# Mutating a nanobody against a WGR domain protein

A methionine on one of the target's helices offered a flexible, oily surface for a binder to lean on. The target was a WGR domain protein from Francisellaceae, and the binder was a nanobody.

Target sequence: MIELETDTKFYHISIIEDLLGDLLVVCDYGSKLTKFVRRKNIHVASMSEATAVIDRIAKVRGRHGYVKVHLNFKDY

Starting nanobody: QVQLQESGGGLVQAGGSLRLSCAASGSILNINQVGWYRQAPGKQRELVAVIFASLTEYADSVKGRFTISRDNAKNTVYLQMDSLRPEDTAVYYCNARHVLRPELEYWGQGTQVTVSS

Here is the predicted structure of the unmutated complex.
């Protein structure tokens, strides 16, 4: 899981394989101050596409003041 | 079977710099989490730096001094080590782990870094 945040907001990115074997980049994001969480699922054809999508998201979030606080794929 | 080969270790004075390289067979490094670990004599192996995609994370003890990077064309991951201190002395290992299947994990043989005062 990749964890990006500002003082008040979070943006979490994971990669999963669904029950059909499809690869998804899953984004969970919202405010640290509320229980409101949004989820966006991005279907990708390969791990190479997943890494390209993650790079784009991280770049865009960086422009909006998000900083990386954790990079951990070990916990699964 | 994937193989990782570290290079670039050696003896350096405190305050100096070294660049470690981790070359892999195939294109595995761009789809895995790749990390540098180190082990000093009598201590447990510890994470130094990790890269996945363009994202990086560092141990607190090396932040601001070490930089991990990747060259996909050369299928190689680097660790630039600046402002070296005697406590950085260790064997440095390259590790690659598949992010969906962590049992697919690969280690290099290690390269010695020695920092003298």

All structures here were modeled, so every effect on binding should be read as a prediction. Numbering ran sequentially along each chain, without an antibody scheme. Each design was made from, and compared with, the best so far, called the reference.

## Q33Y and E103S

Binder Q33 in CDR1 only grazed target F73, and E103 in CDR3 had no lasting contact. The calculation favored the pair, which became the reference. Y33 lay against target L71 and N72 and hydrogen-bonded to the M1 backbone. Since S103 made no steady contact, the tyrosine's added reach was the likelier cause.

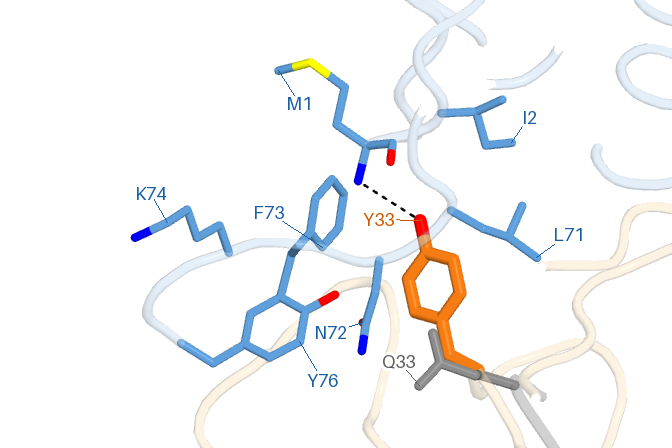
Q33Y near target M1, L71, N72 and F73, with the old side chain gray, the new one orange and target residues blue. In every panel, a dashed line is a polar contact in that particular model; only those that persist from model to model count as bonds in the text.

## L29K and Y33F

Binder L29 in CDR1 had no stable partner, while Y33 touched target M1, L71 and N72. This design was inferior by the score. K29 found no partner either, and F33 traded the tyrosine's contacts for target F73. Losing the hydroxyl may have mattered, though binder N30 and I31 also lost contacts.

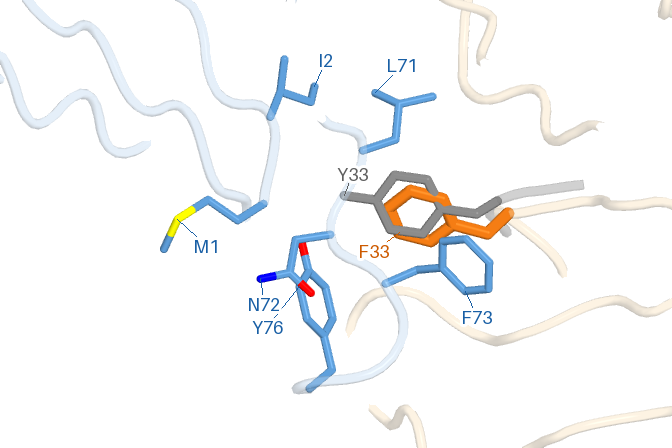
Y33F beside target M1, L71, N72 and F73.

## Y33W and S54H

Binder Y33 bonded to target M1, and S54 in CDR2 hydrogen-bonded to target D55 through both backbone and side chain. The mutations were predicted to be very harmful. H54 kept both kinds of bond, while W33 met target L71 and F73 but not M1. The bulkier rings may have disturbed nearby packing, as binder V50 lost target L71 and F52 lost I2.

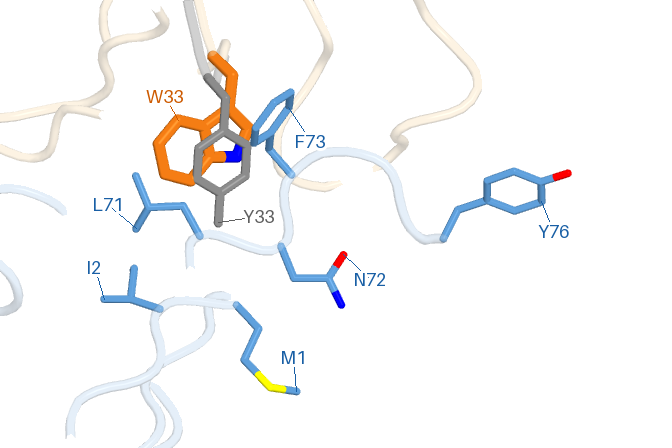
Y33W beside target M1, L71 and F73.

## V50I, F52V and P102I

In CDR2, binder V50 touched target L71, and F52 covered I2, I15, M47 and T51; binder P102 had no steady contact. The calculation strongly disfavored the combination. No reliable pose emerged. Valine was plausibly too small to replace the ring, though the other mutations could have contributed.

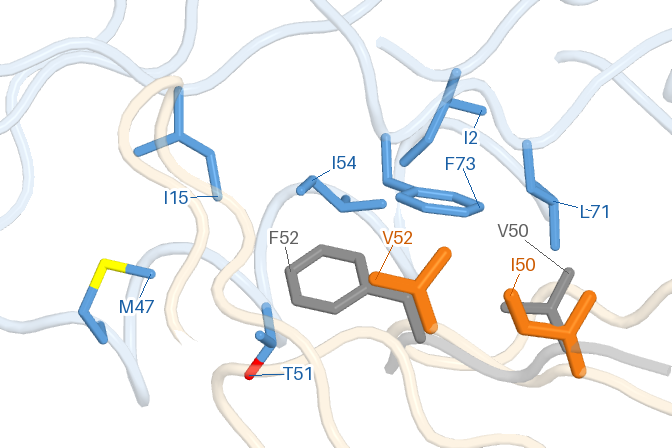
F52V and V50I among target I2, I15, M47, T51 and L71.

## T56Q and E57D

In CDR2, binder T56 brushed target K68 and L71, while E57 rested on H70 and L71 and bonded to the L71 backbone. The score rated the result inferior. D57 kept that bond, added one to target H70 and formed a salt bridge with K68, which the Q56 backbone also bonded to. Perhaps these gains were outweighed as binder Y33 lost target L71 and N30 lost its bond to S48.

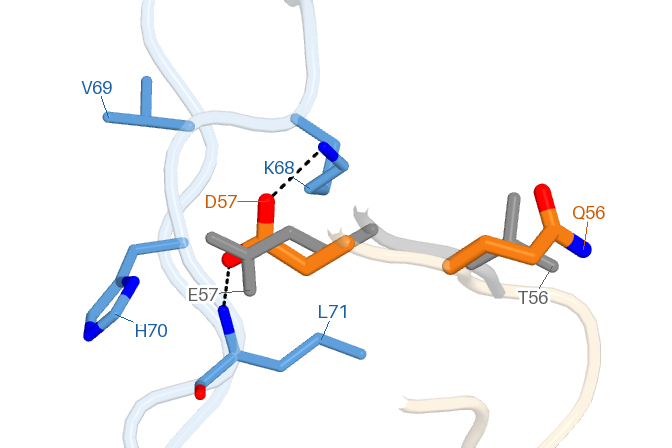
E57D and T56Q along target K68, H70 and L71.

## Y33F and F52I

Binder Y33 reached target M1, L71 and N72, and F52 spanned I2, I15, M47 and T51. Substantial harm was predicted. F33 touched only target F73, and I52 only L71. Because Y33F had cost less alongside L29K, abandoning the patch under F52 probably deepened the loss.

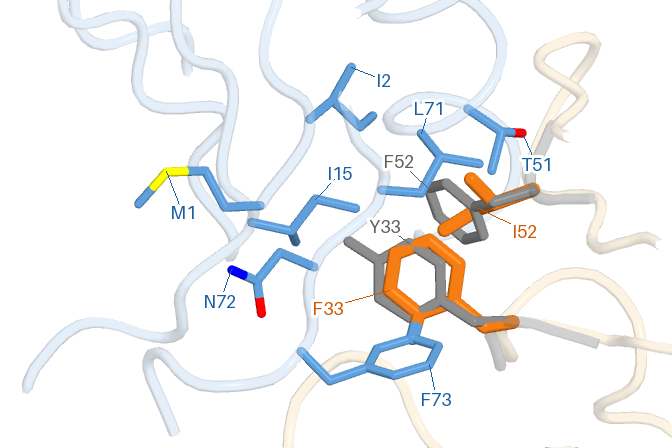
Y33F and F52I near target I2, I15, T51, L71 and F73.

## I31V and A53S

Binder I31 in CDR1 leaned on target M47, and A53 in CDR2 on T51. This design was superior by the score and became the reference. Both contacts survived, and S53 added a hydrogen bond to target D55. A small hydroxyl suits a neighboring carboxylate and may explain the gain, although it was not tested alone.

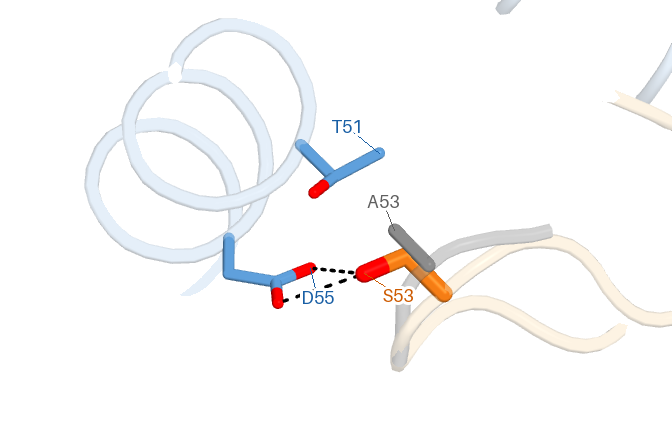
A53S beside target T51 and D55.

## Y33D and L55K

Binder Y33 contacted target M1, L71 and N72, while L55 in CDR2 nestled among I2, A58 and L71. The pair was heavily disfavored by the calculation. The model could not place the binder with confidence. Both mutations brought charge to largely nonpolar surroundings, where shedding water would likely be costly.

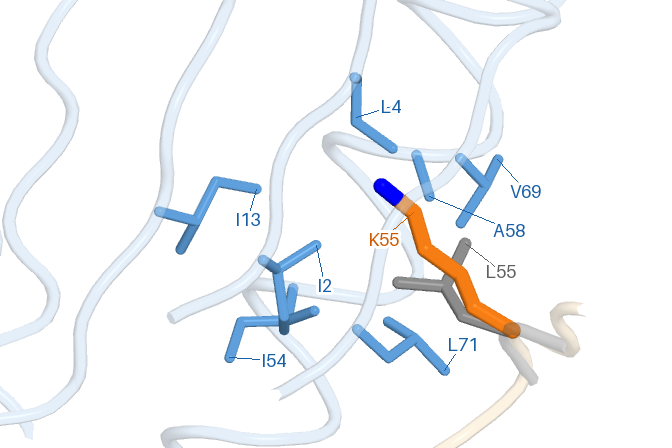
L55K, laid onto the earlier design's pose, near target I2, A58 and L71.

## S53Y and T56L

Binder S53 touched target T51 and bonded to D55, whereas T56 skimmed V69 and L71. By the score, this design was far inferior. It had no dependable pose, so one can only suspect that tyrosine overfilled the serine's place against the helix.

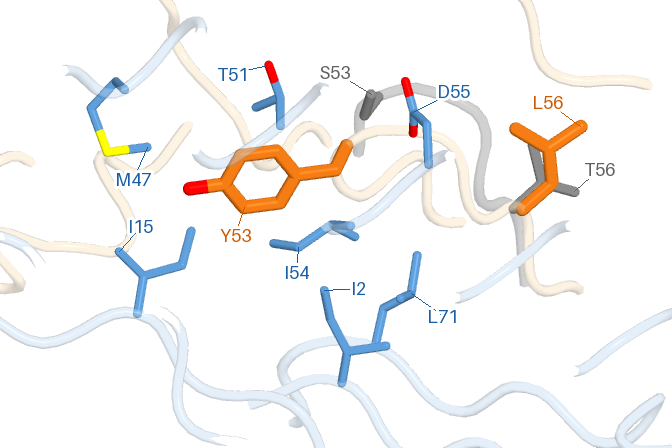
S53Y and T56L, laid onto the earlier design's pose, near target T51, D55 and L71.

## E57W and V99M

Binder E57 lay along target V69, H70 and L71, hydrogen-bonding to the last two, and V99 in CDR3 touched M47. The mutations were predicted to do considerable harm. W57 retained only packing against target L71, and M99 reached I2, I15 and I54. Lost hydrogen bonds may have been responsible, or methionine may have crowded binder F52, which lost target I15.

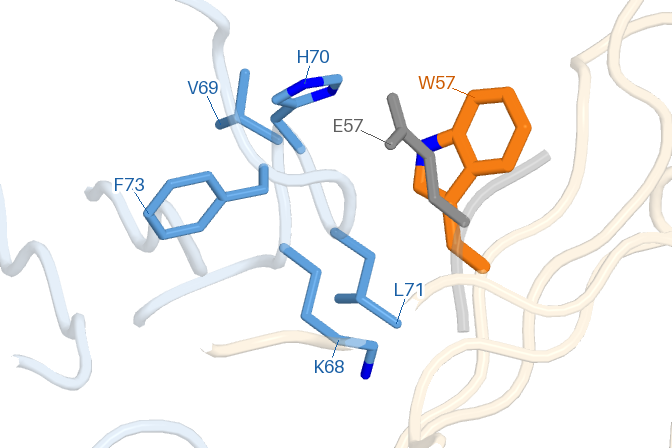
E57W beside target V69, H70 and L71.

## N30L, S54K and L100N

Binder N30 in CDR1 lightly touched target M47, S48 and T51, and S54 bonded to D55. Binder L100 in CDR3 covered target I15, I16, L23 and M47. The calculation strongly disfavored this design. No trustworthy pose was found. Asparagine would be a poor match for that oily patch, but the blame could not be apportioned.

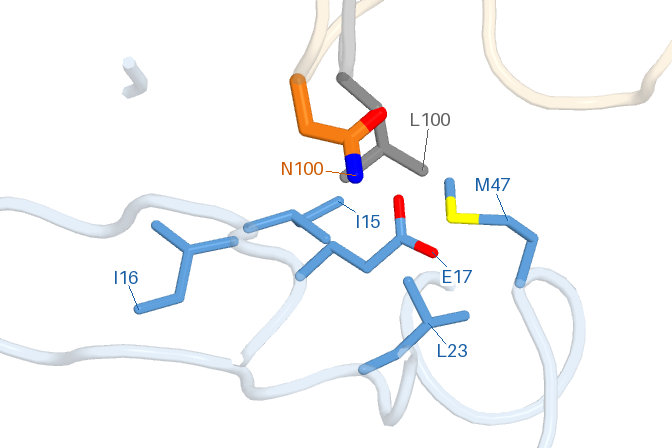
L100N near target I15, I16, L23 and M47.

## Y33F and E105Q

Binder Y33 bonded to the target M1 backbone, and E105 in CDR3 formed a salt bridge with target K74. Together the mutations were predicted to be harmful. F33 settled against target L71 and F73, while Q105 had no lasting partner. Each mutation removed a polar interaction, and either loss could have mattered.

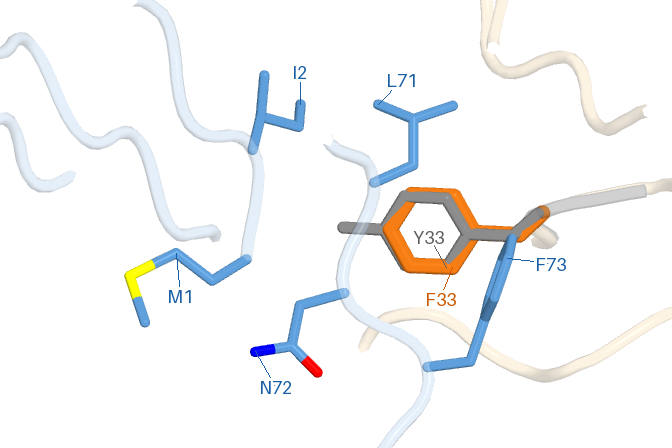
Y33F near target M1, L71 and F73.

## N30M, Y33V and L100I

Binder N30 grazed target M47, S48 and T51; Y33 touched M1, L71 and N72; and L100 covered I15, I16, L23 and M47. The calculation favored this design, making it the reference. M30 packed against the residues asparagine had only grazed, V33 met target L71 and F73, and I100 kept I15 and I16. Binder V99 and P102 also gained target F73. This added nonpolar packing plausibly made up for the lost bond to M1, which was evidently dispensable.

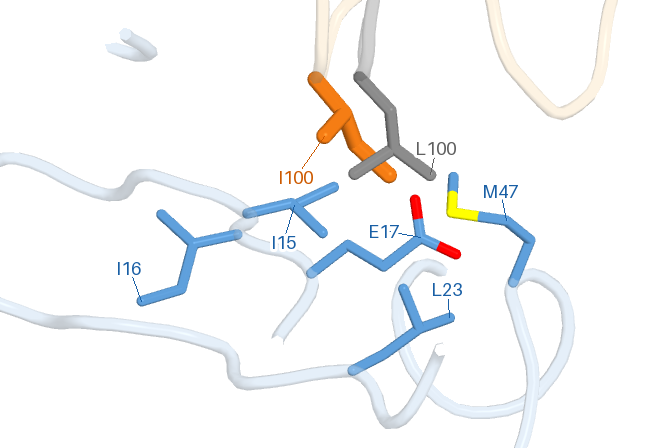
L100I beside target I15, I16, L23 and M47.

## F52I, S54I and E57D

Binder F52 sat on target I2, I15 and T51, S54 bonded to D55, and E57 bonded to H70 and the L71 backbone. The result was markedly inferior by the score. I52 shifted to target F73, and binder I54 touched A58 and K59 without bonding to D55. D57 exchanged target H70 for a salt bridge with K68, which apparently could not offset the weakened hold on the helix.

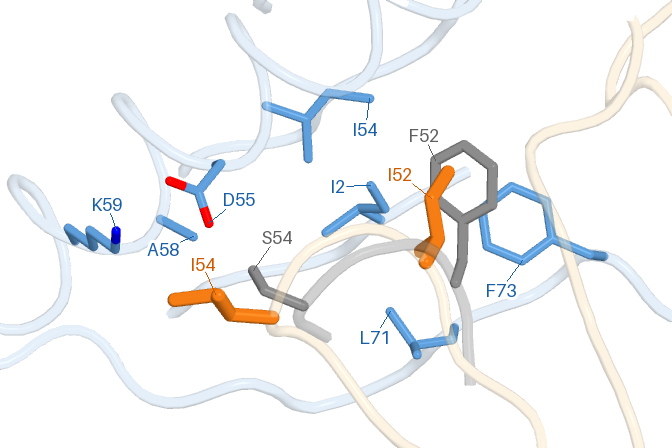
F52I and S54I near target I2, D55, A58, K59 and F73.

## S53F, T56V and E57I

Binder S53 bonded to target D55, T56 skimmed V69 and L71, and E57 bonded to H70 and L71. These mutations were predicted to be very harmful. F53 stayed on target T51, V56 brushed K68, and I57 lay along V69, H70 and L71. Nonpolar side chains preserved packing but gave up the hydrogen bonds, a likely source of the penalty.

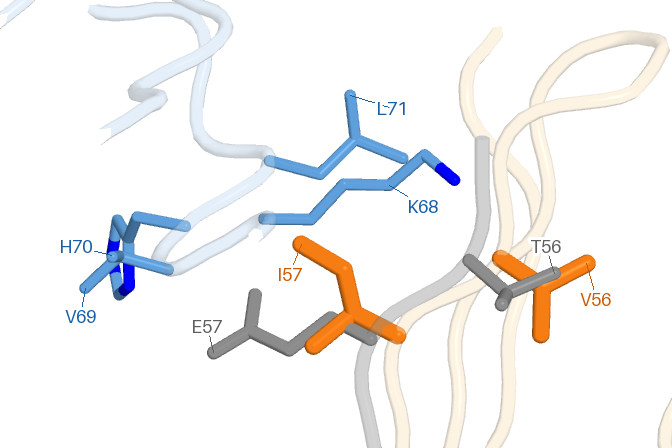
E57I and T56V along target K68, V69, H70 and L71.

## V31A and F52N

Binder V31 touched target M47, and F52 covered I2, I15 and T51. The calculation disfavored the pair by a wide margin. No convincing pose remained, perhaps because both mutations removed hydrophobic surface from the interface.

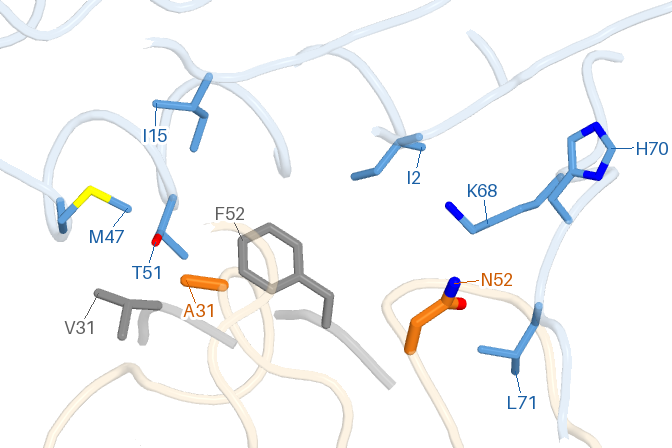
F52N and V31A near target I2, I15, M47 and T51.

## What the predictions favored

The best design was the one that introduced N30M, Y33V and L100I, while carrying forward I31V, A53S and E103S. It was far superior to the start by the score, with a confidently predicted interface.

Final nanobody: QVQLQESGGGLVQAGGSLRLSCAASGSILMVNVVGWYRQAPGKQRELVAVIFSSLTEYADSVKGRFTISRDNAKNTVYLQMDSLRPEDTAVYYCNARHVIRPSLEYWGQGTQVTVSS

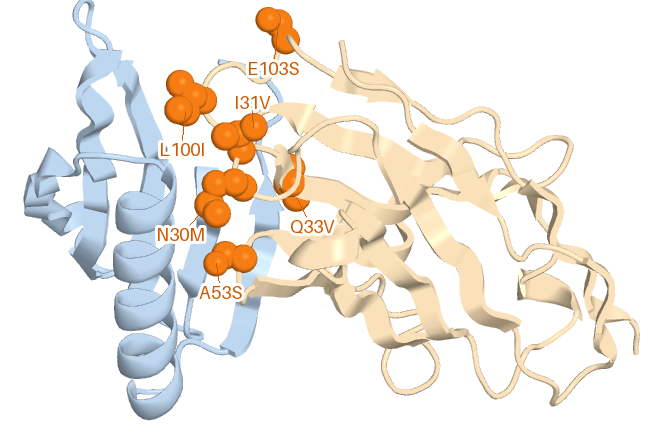
The final complex, with the target pale blue, the binder pale orange and side chains differing from the start as orange spheres.

The predictions favored nonpolar cover for most of this site. Binder F52 lay over target I2, I15 and T51, and every design replacing it fared far worse. Binder M30 and V31 covered target M47, L55 met I2, A58 and L71, and I100 met I15 and I16. Tyrosine or valine at binder position 33 featured in improved designs, while phenylalanine, tryptophan and aspartate did not.

The favored polar contacts came from CDR2: small hydroxyl side chains at binder positions 53 and 54 for target D55, and glutamate at 57 for H70 and the L71 backbone. Since mutations always came in groups, single preferences remained inferences. The predictions argued against shrinking F52, enlarging the serines, putting charged or polar groups on the oily patches, and trading E57's hydrogen bonds for packing alone.